A single lysine stood out among the largely hydrophobic and acidic residues of the binding site on the target, a prophage protein. A nanobody directed at this site was mutated in steps, each applied to the best design so far, called the template. All structures and binding effects described here were predicted by computation, and none is an experimental finding.

Target sequence: MRDFTLRFSDKADFRAFLRKLNWEEDEELQNAILVDEIGFTFSESGVSADGEPEYTRDEGYFVNIRLLDDGFDESVFREWVVTPERPLREWF

Starting nanobody: QVQLQESGGGLVQAGGSLRLSCAASERTSGIISMGWYRQAPGKEREFVATINFIGSTKYADSVKGRFTISRDNAKNTVYLQMNSLKPEDTAVYYCAADDIRLPEPYTYWGQGTQVTVSS

Here is the predicted structure of the unmutated complex.
């Protein structure tokens, strides 16, 4: 199994990626790759005058994937793969 | 830039077999699917078979049970084994590849290889 974090510009870009894969019509593909759609994330950017944390939306729309077979050509995803400094979400 | 080169076409008697090969350039990164299309004289190009990056295959009804598509990932090569050939299989066979980075499906095409099935 191999895990990747992908970054897209927005949800529409991710949906275009899925359409290009023919994801919704391909049951074998759906069974071979687990998808965890994270979406937009936020980072603490400072503290308000009231002492409360302030947040800025991070660039990008994030999706975790898990490839369940070692034979897949993961280079298909390479343009979108990122390595975030902080874990976005962990698999169970 | 992906370049595709077909081989294996030729003349064969009805009931015979041929194996087509399509070699992709070393730049196969991003190719989600490769497949075969064919065009007989005076007809539109038609779908024959595809195989995607996880090994899932699809076939036109007219070739199911007779043709088998396969892929050798190490060689970036796709094969079409054609058995029980019929005169109506006569066509130019084209290899095509679908790049995930491009919006249009099947942007890359080979030059084609002639398959002729005699009675």
């Amino acid at each position: 199994m191999r895990d990747f974090t992908l970054r897209f510009s927005d949800k529409a870009d991710f949906r275009a990626f899925l359409r290009k894969l023919n994801w919704e019509e391909d049951e074998e593909l759906q069974n071979a790759i687990l998808v965890d759609e994270i979406g937009f994330t936020f980072s603490e950017s400072g503290v308000s005058a009231d002492g409360e944390p302030e947040y800025t939306r991070d660039e990008g729309y994030f999706v975790n994937i898990r490839l369940l077979d070692d034979g897949f050509d993961e280079s298909v995803f390479r343009e979108w793969v990122v390595t975030p400094e902080r874990p976005l979400r962990e698999w169970f | 830039q992906v370049q595709l080169q077909e081989s294996g076409g030729g003349l064969v008697q009805a009931g015979g077999s041929l194996r087509l090969s399509c070699a992709a350039s070393e730049r196969t990164s991003g190719i989600i699917s490769m497949g075969w299309y064919r065009q007989a004289p005076g007809k539109e190009r038609e779908f024959v078979a595809t195989i995607n990056f996880i090994g899932s295959t699809k076939y036109a009804d007219s070739v199911k049970g007779r043709f088998t598509i396969s892929r050798d990932n190490a060689k970036n090569t796709v094969y079409l084994q054609m058995n029980s050939l019929k005169p109506e299989d006569t066509a130019v066979y084209y290899c095509a590849a679908d790049d995930i980075r491009l919006p249009e499906p099947y942007t890359y095409w080979g030059q084609g290889t002639q398959v002729t099935v005699s009675s």

Numbering runs sequentially along each chain and follows no antibody scheme. In the starting complex, that lysine, target Lys20, formed a salt bridge with binder Asp98 and hydrogen bonds with the CDR3 backbone. Binder Ile100, also in CDR3, rested against target Phe17, Leu21 and Trp80. Phe53 and Ile54 of CDR2 covered adjoining hydrophobic surface, and Ile32 of CDR1 lay against target Lys20, Leu21 and Val76.

## Step 1

Against the target, Phe53→Arg with Pro105→Gln made for a far worse predicted binder. In CDR2, Phe53 had nestled among target Leu21, Leu29, Ile33, Val76 and Phe77, whereas Pro105 in CDR3 only grazed target Lys20. The mutant could not be placed reliably. A charge in that hydrophobic cluster was the likelier cause, although the mutations were not separated.

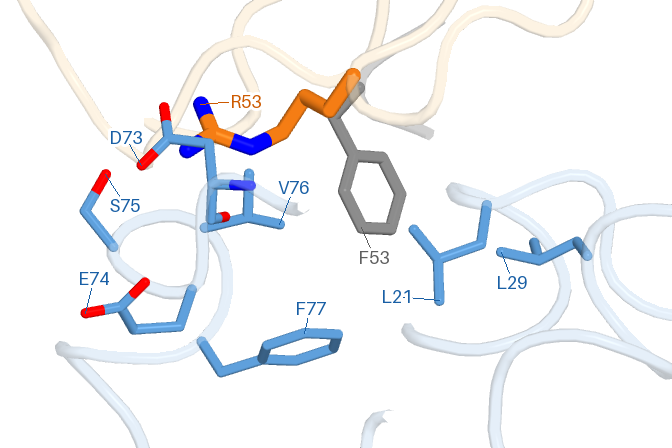
Phe53→Arg overlaid on the earlier pose, with the old side chain gray, the new one orange and target residues, including Leu21, Leu29, Val76 and Phe77, blue. Dashes in these pictures mark polar contacts in a single prediction; the text goes by what most predictions agree on, which may be fewer bonds.

## Step 2

The pair Ser29→Phe and Leu102→Ser was predicted to outperform the template. In CDR1, Ser29 had scarcely reached target Ser75, but the phenyl ring lay against target Arg78. Binder position 102 kept its hydrogen bond to target Lys20, made through the backbone. Elsewhere, binder Gly30 bonded to target Ser75, and binder Phe53 and framework Arg71 engaged target Asp73, while some contacts, including a bond to target Asp26, lapsed. Both mutations were carried forward.

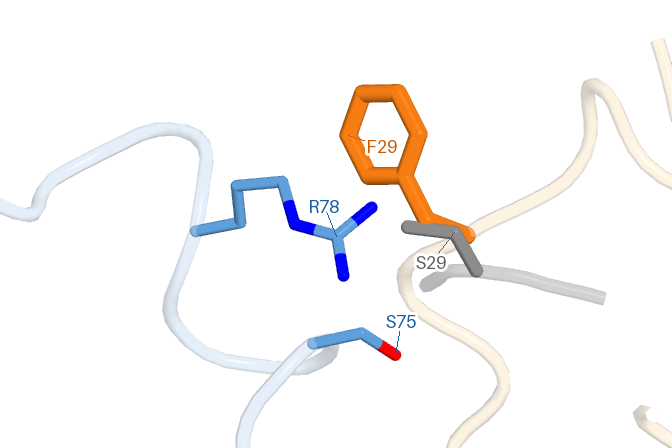
Ser29→Phe with target Ser75 and Arg78.

## Step 3

The net result of Gly30→Ser and Ser56→His was much poorer predicted binding. In CDR2, His56 traded the serine's hydrogen bond to target Glu28 for one to Asp26 and leaned on both acids. In CDR1, Ser30 lost the glycine's backbone bond to target Ser75, and the links to target Asp73 also disappeared. That loop may need the conformational freedom of glycine, but the histidine could share the blame.

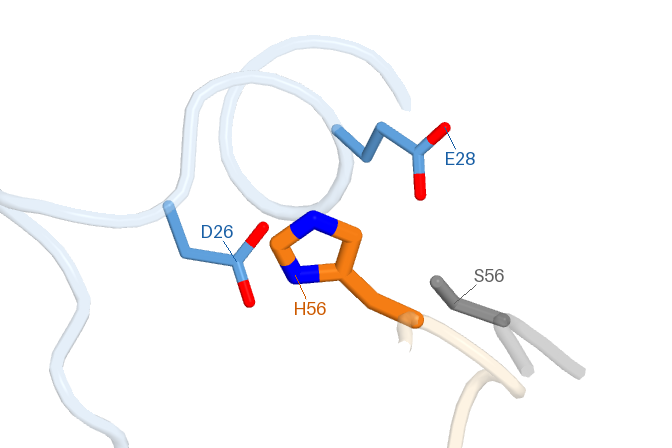
Ser56→His with target Asp26 and Glu28.

## Step 4

Gly55→Arg stabilized the modelled complex. The CDR2 glycine had made no lasting contact, whereas arginine hydrogen-bonded to the backbone of Gly71 in a target loop. Its length and its donor groups probably let it add a bond without disturbing neighboring contacts. The mutant became the template.

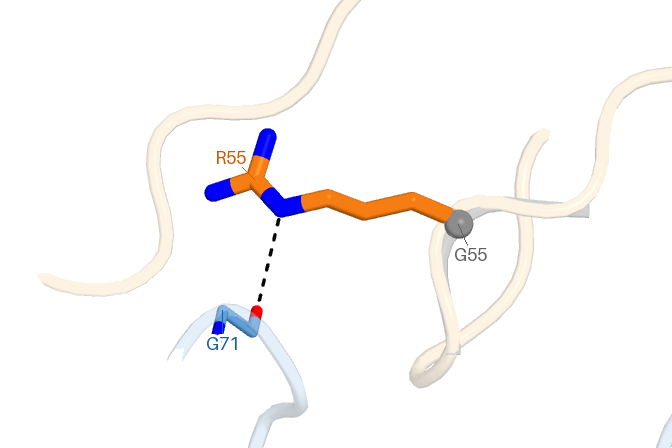
Gly55→Arg with target Gly71.

## Step 5

The mutant carrying Gly30→Asn and Ile100→Asp looked like a large setback in the predictions. Binder Gly30 had sat lightly beside target Ser75 and Val76, while Ile100 contacted target Phe17, Lys20, Leu21, Val76 and Trp80. No dependable binding mode remained. Burying a carboxylate among mostly nonpolar side chains was probably costly, and the loss of glycine may have added to the damage.

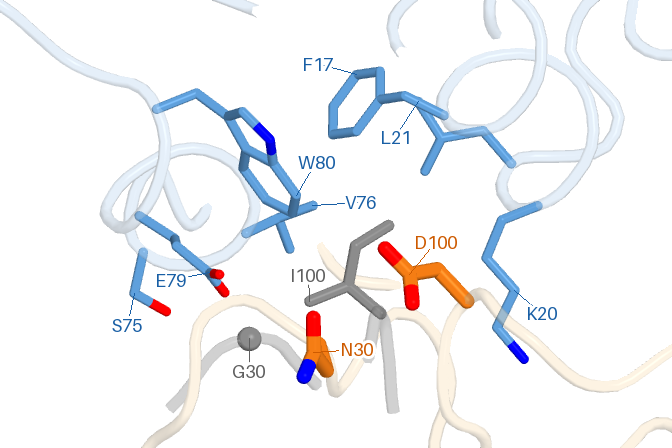
Ile100→Asp and Gly30→Asn overlaid on the earlier pose, with target Phe17, Leu21, Ser75, Val76 and Trp80.

## Step 6

With Ile100→Tyr, the modelled association seemed to deteriorate sharply. Tyrosine still reached target Phe17, Lys20 and Trp80 but gave up the isoleucine's contacts with Leu21 and Val76. A long, flat ring apparently fitted this pocket less well than a compact aliphatic group, despite the aromatic lining.

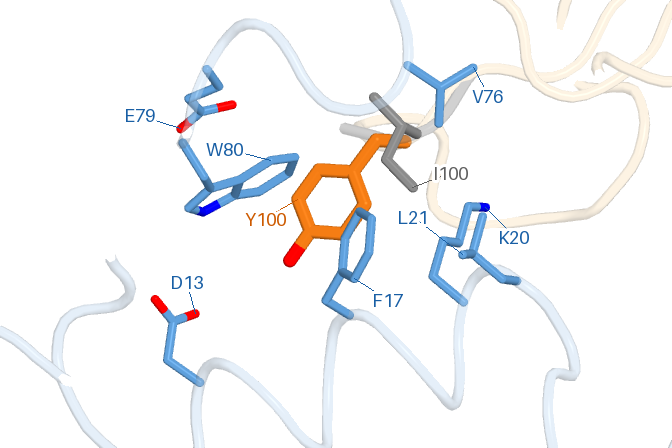
Ile100→Tyr with target Phe17, Lys20, Leu21, Val76 and Trp80.

## Step 7

Ile54→Val with Arg55→Gly made for an essentially unchanged binder in the predictions. In CDR2, valine retained target Leu29, Ala32 and Phe72 but no longer reached Glu28, and glycine surrendered the bond to target Gly71. Contacts with target Asp73 were lost as well, perhaps offset by new hydrogen bonds from binder Asn52 and Ser56 to target Asp26. The template kept Ile54 and Arg55.

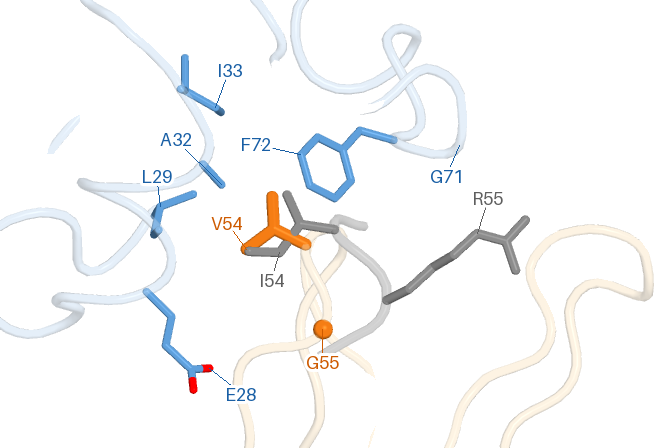
Ile54→Val and Arg55→Gly with target Glu28, Leu29, Ala32, Gly71 and Phe72.

## Step 8

The pair Ile31→Phe and Ile54→Met was predicted to underperform the template by a wide margin. CDR1 position 31 made only glancing contact with either side chain. Met54 kept target Glu28, Leu29 and Phe72 but lost Ala32, while binder Phe53 lost target Ile33 and binder Ile32 lost target Leu21. Either replacement could have loosened the surrounding hydrophobic packing.

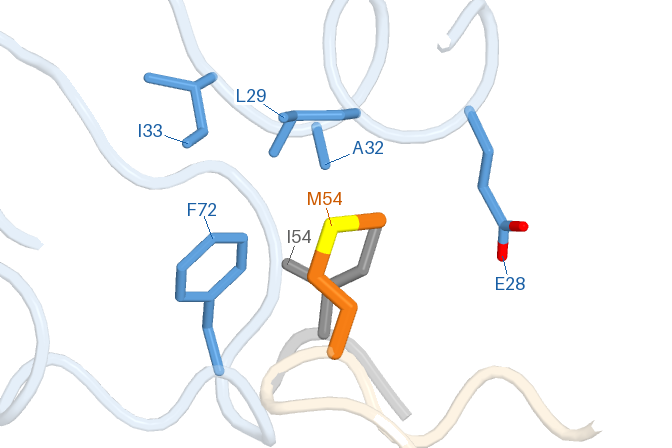
Ile54→Met with target Glu28, Leu29, Ala32, Ile33 and Phe72.

## Step 9

Ile54→Val and Ile100→Asn together gave much poorer predicted binding. Both isoleucines had covered hydrophobic surface, around target Leu29 and Phe17 respectively, and the mutant found no convincing orientation. Because Val54 had been tolerated in step 7, suspicion fell on Asn100, suggesting that even an uncharged polar group suited its pocket badly.

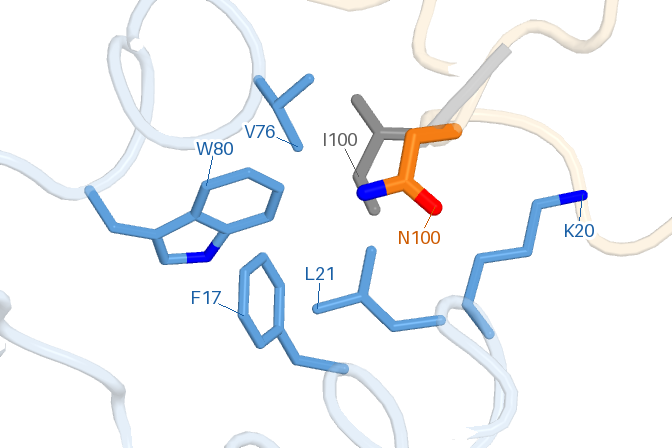
Ile100→Asn overlaid on the earlier pose, with target Phe17, Lys20, Leu21, Val76 and Trp80.

## Step 10

Ile100→Leu strongly destabilized the modelled complex. Leucine met the same target residues as isoleucine, namely Phe17, Lys20, Leu21, Val76 and Trp80, so the contacts did not explain the result. The two isomers differ in where they branch, and branching at the β-carbon may have mattered to the fit or to the shape of CDR3.

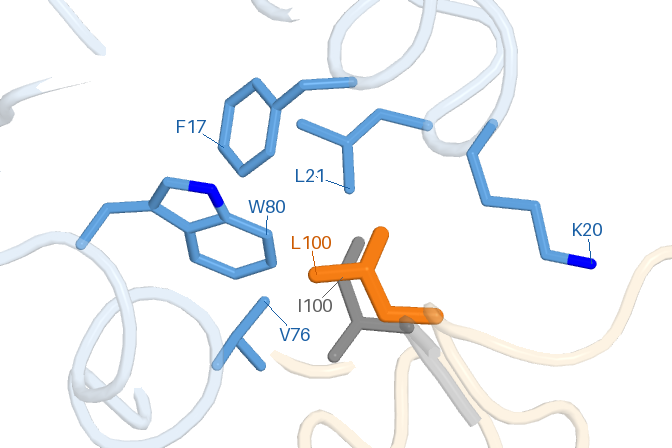
Ile100→Leu with target Phe17, Lys20, Leu21, Val76 and Trp80.

## Step 11

The Phe53→Tyr mutant looked like a major loss for predicted binding. Its backbone bond to target Asp73 survived, as did packing against Leu21, Leu29 and Val76, but the ring parted from target Ile33 and Phe77. Binder Ile54, Asp99 and Ile100 also lost contacts. The added hydroxyl probably could not be accommodated in the nonpolar pocket and displaced the ring.

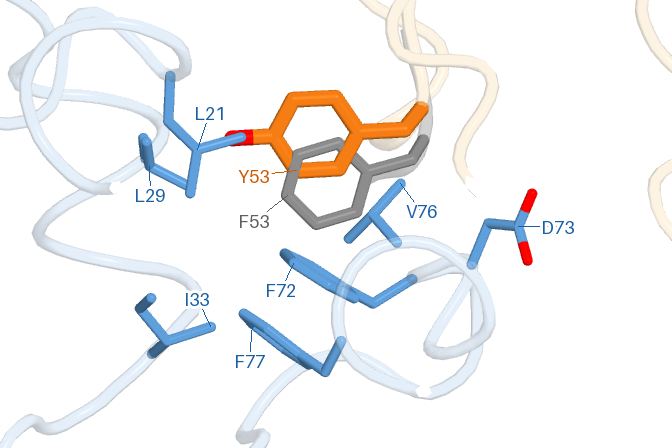
Phe53→Tyr with target Leu21, Leu29, Ile33, Asp73, Val76 and Phe77.

## Step 12

With Phe29→Tyr and Ile100→Val, the modelled association seemed to improve. Where Phe29 had lain against target Arg78 alone, tyrosine also covered Ser75 and Glu79 and hydrogen-bonded to the latter, a natural partner for a hydroxyl. Valine, β-branched like isoleucine, retained target Phe17, Val76 and Trp80 while releasing Lys20 and Leu21. Binder Arg101 also settled against target Glu79. Both mutations entered the template, with their individual contributions unresolved.

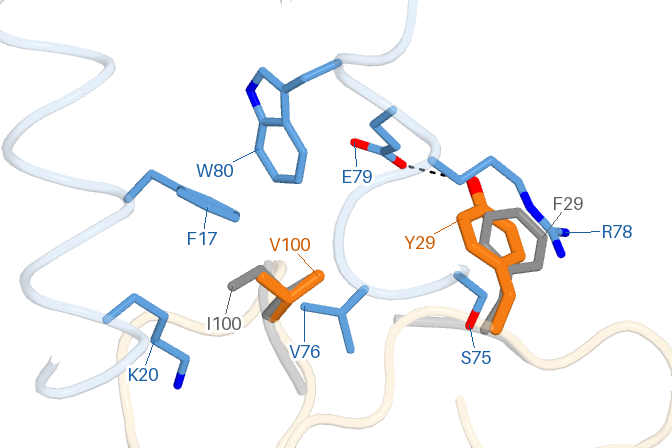
Ile100→Val and Phe29→Tyr with target Phe17, Ser75, Val76, Arg78, Glu79 and Trp80.

## Step 13

Val100→Ile with Pro105→Thr made for a binder of about the same predicted strength. Isoleucine regained target Lys20 and Leu21, threonine lost the proline's faint contact with Lys20, and the salt bridge from binder Arg101 to target Glu79 broke. Either β-branched hydrophobic residue therefore appeared acceptable at position 100, unless the two mutations had offsetting effects. The template was left as it was.

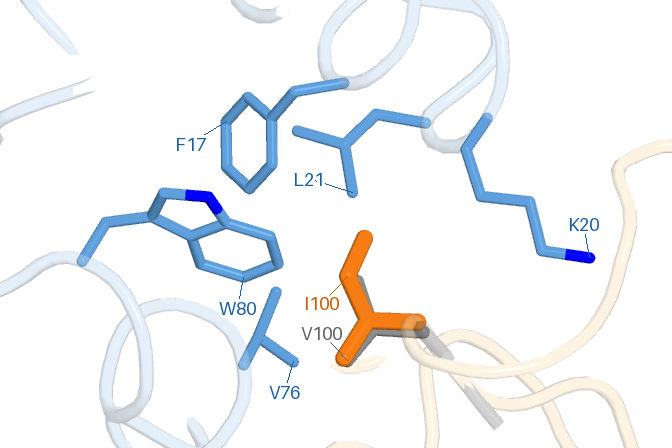
Val100→Ile with target Phe17, Lys20, Leu21, Val76 and Trp80.

## Step 14

The reversions Tyr29→Phe and Arg55→Gly were predicted to underperform the template. Phenylalanine kept only target Arg78, abandoning Ser75 and Glu79, and glycine could not reach target Gly71. Each mutation thus removed a hydrogen bond, and a new one from binder Asn52 to target Asp26 apparently did not make up the difference.

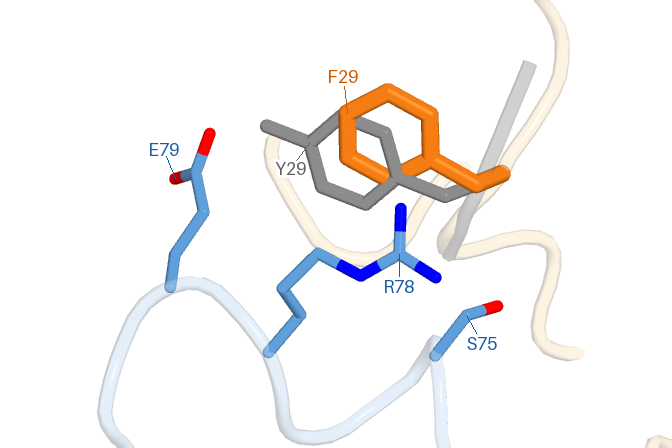
Tyr29→Phe with target Ser75, Arg78 and Glu79.

## Step 15

The net result of Asn52→Ser and Ile54→Phe was much poorer predicted binding. CDR2 position 52 stayed at the fringe of target Asp26. Phe54 kept the isoleucine's partners and added target Asp69, but its neighbor Phe53 shifted toward target Leu21 and Phe72, losing Ile33, Phe77 and the bond to Asp73. The bulkier residue may have crowded Phe53 out of its seat.

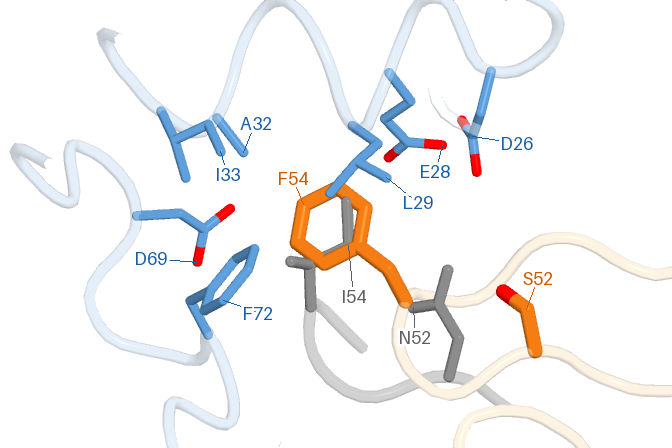
Ile54→Phe and Asn52→Ser with target Asp26, Glu28, Leu29, Ala32, Asp69 and Phe72.

## Step 16

Gly30→Leu with Ser102→Phe greatly destabilized the modelled complex. Binder position 102 again kept its backbone bond to target Lys20. Leu30 still bonded to target Ser75 and added packing against Val76, Arg78 and Glu79, but binder Tyr29 and Arg101 lost their polar links to Glu79. Leucine may have displaced interactions worth more than those it supplied, although a cost from Phe102 could not be excluded.

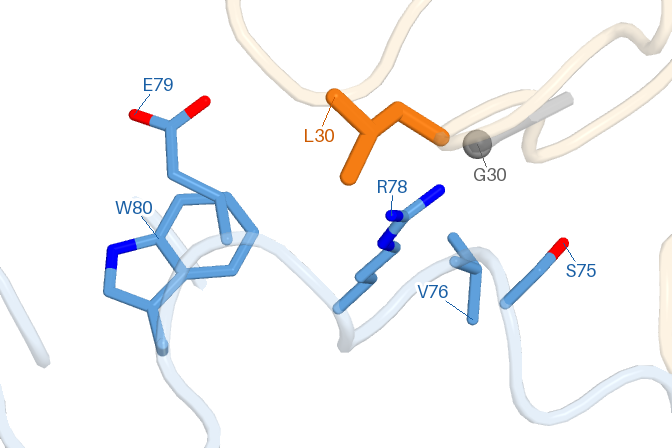
Gly30→Leu with target Ser75, Val76, Arg78 and Glu79.

## Step 17

The mutant carrying Tyr29→Leu and Arg55→Lys looked like a setback in the predictions. Leucine merely brushed target Ser75, without the tyrosine's hold on Arg78 and Glu79, and lysine failed to reproduce the bond to target Gly71. Hydrophobicity at position 29 and positive charge at position 55 thus seemed insufficient together to replace the phenol and guanidinium groups.

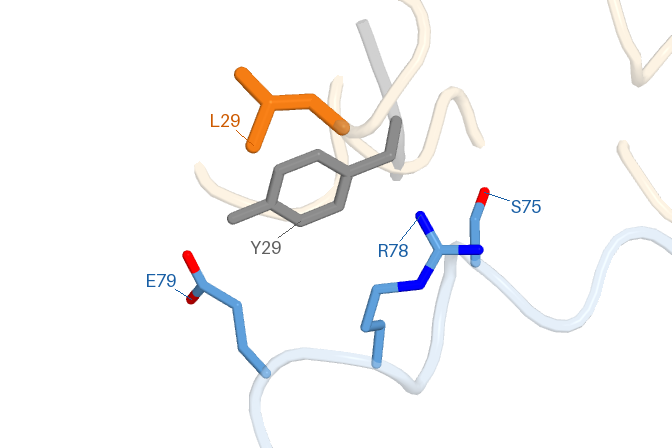
Tyr29→Leu with target Ser75, Arg78 and Glu79.

## Step 18

With Ile32→Tyr and Asp98→Trp, the modelled association seemed to deteriorate severely. Binder Ile32 had rested on target Lys20 and Leu21, and Asp98 had paired with the charge of Lys20. No reliable complex emerged for the mutant. Removing that salt bridge while bringing two large rings close to the lysine offered a plausible explanation.

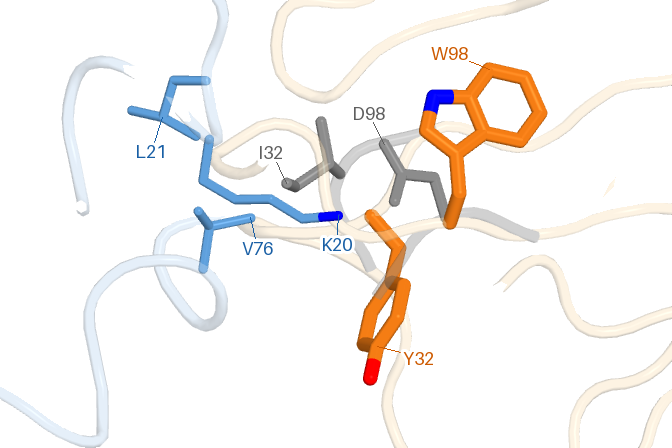
Asp98→Trp and Ile32→Tyr overlaid on the earlier pose, with target Lys20, Leu21 and Val76.

## Final design and target preferences

The best design was the template established in step 12, which was predicted to bind far better than the starting nanobody and had a confidently modelled interface. It carried Ser29→Tyr, Gly55→Arg, Ile100→Val and Leu102→Ser.

Final sequence: QVQLQESGGGLVQAGGSLRLSCAASERTYGIISMGWYRQAPGKEREFVATINFIRSTKYADSVKGRFTISRDNAKNTVYLQMNSLKPEDTAVYYCAADDVRSPEPYTYWGQGTQVTVSS

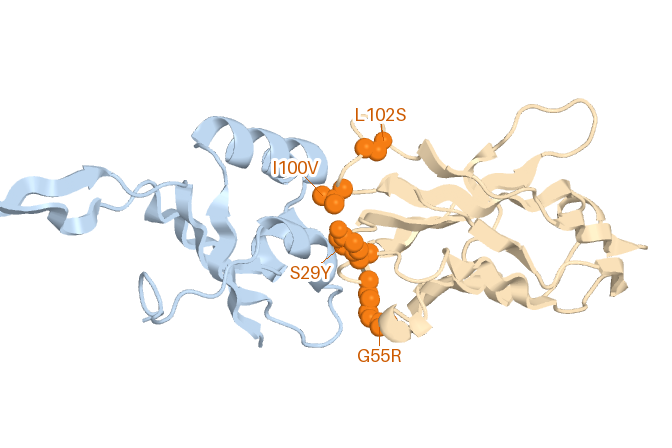
The whole final complex, with the target pale blue, the binder pale orange and side chains that differ from the start as orange spheres.

The predictions favored a closely fitted hydrophobic center built on binder positions 53, 54 and 100. Position 53 called for phenylalanine against target Leu29, Ile33, Val76 and Phe77, where even an added hydroxyl was costly. Position 100 called for valine or isoleucine against target Phe17, Val76 and Trp80, and neither leucine nor tyrosine could substitute. Position 54 suited isoleucine and appeared to tolerate valine.

Around that center, the predictions favored specific polar partners: binder Tyr29 and Arg101 for target Glu79, binder Arg55 for the backbone of target Gly71, and framework Arg71 for target Asp73. Target Lys20 was held by binder Ile32, Asp98 and the CDR3 backbone. On the less direct evidence of paired mutations, the predictions also favored keeping glycine at binder position 30 and avoiding charged or amide side chains in the center, methionine or phenylalanine at position 54, and large aromatic residues at positions 32 and 98.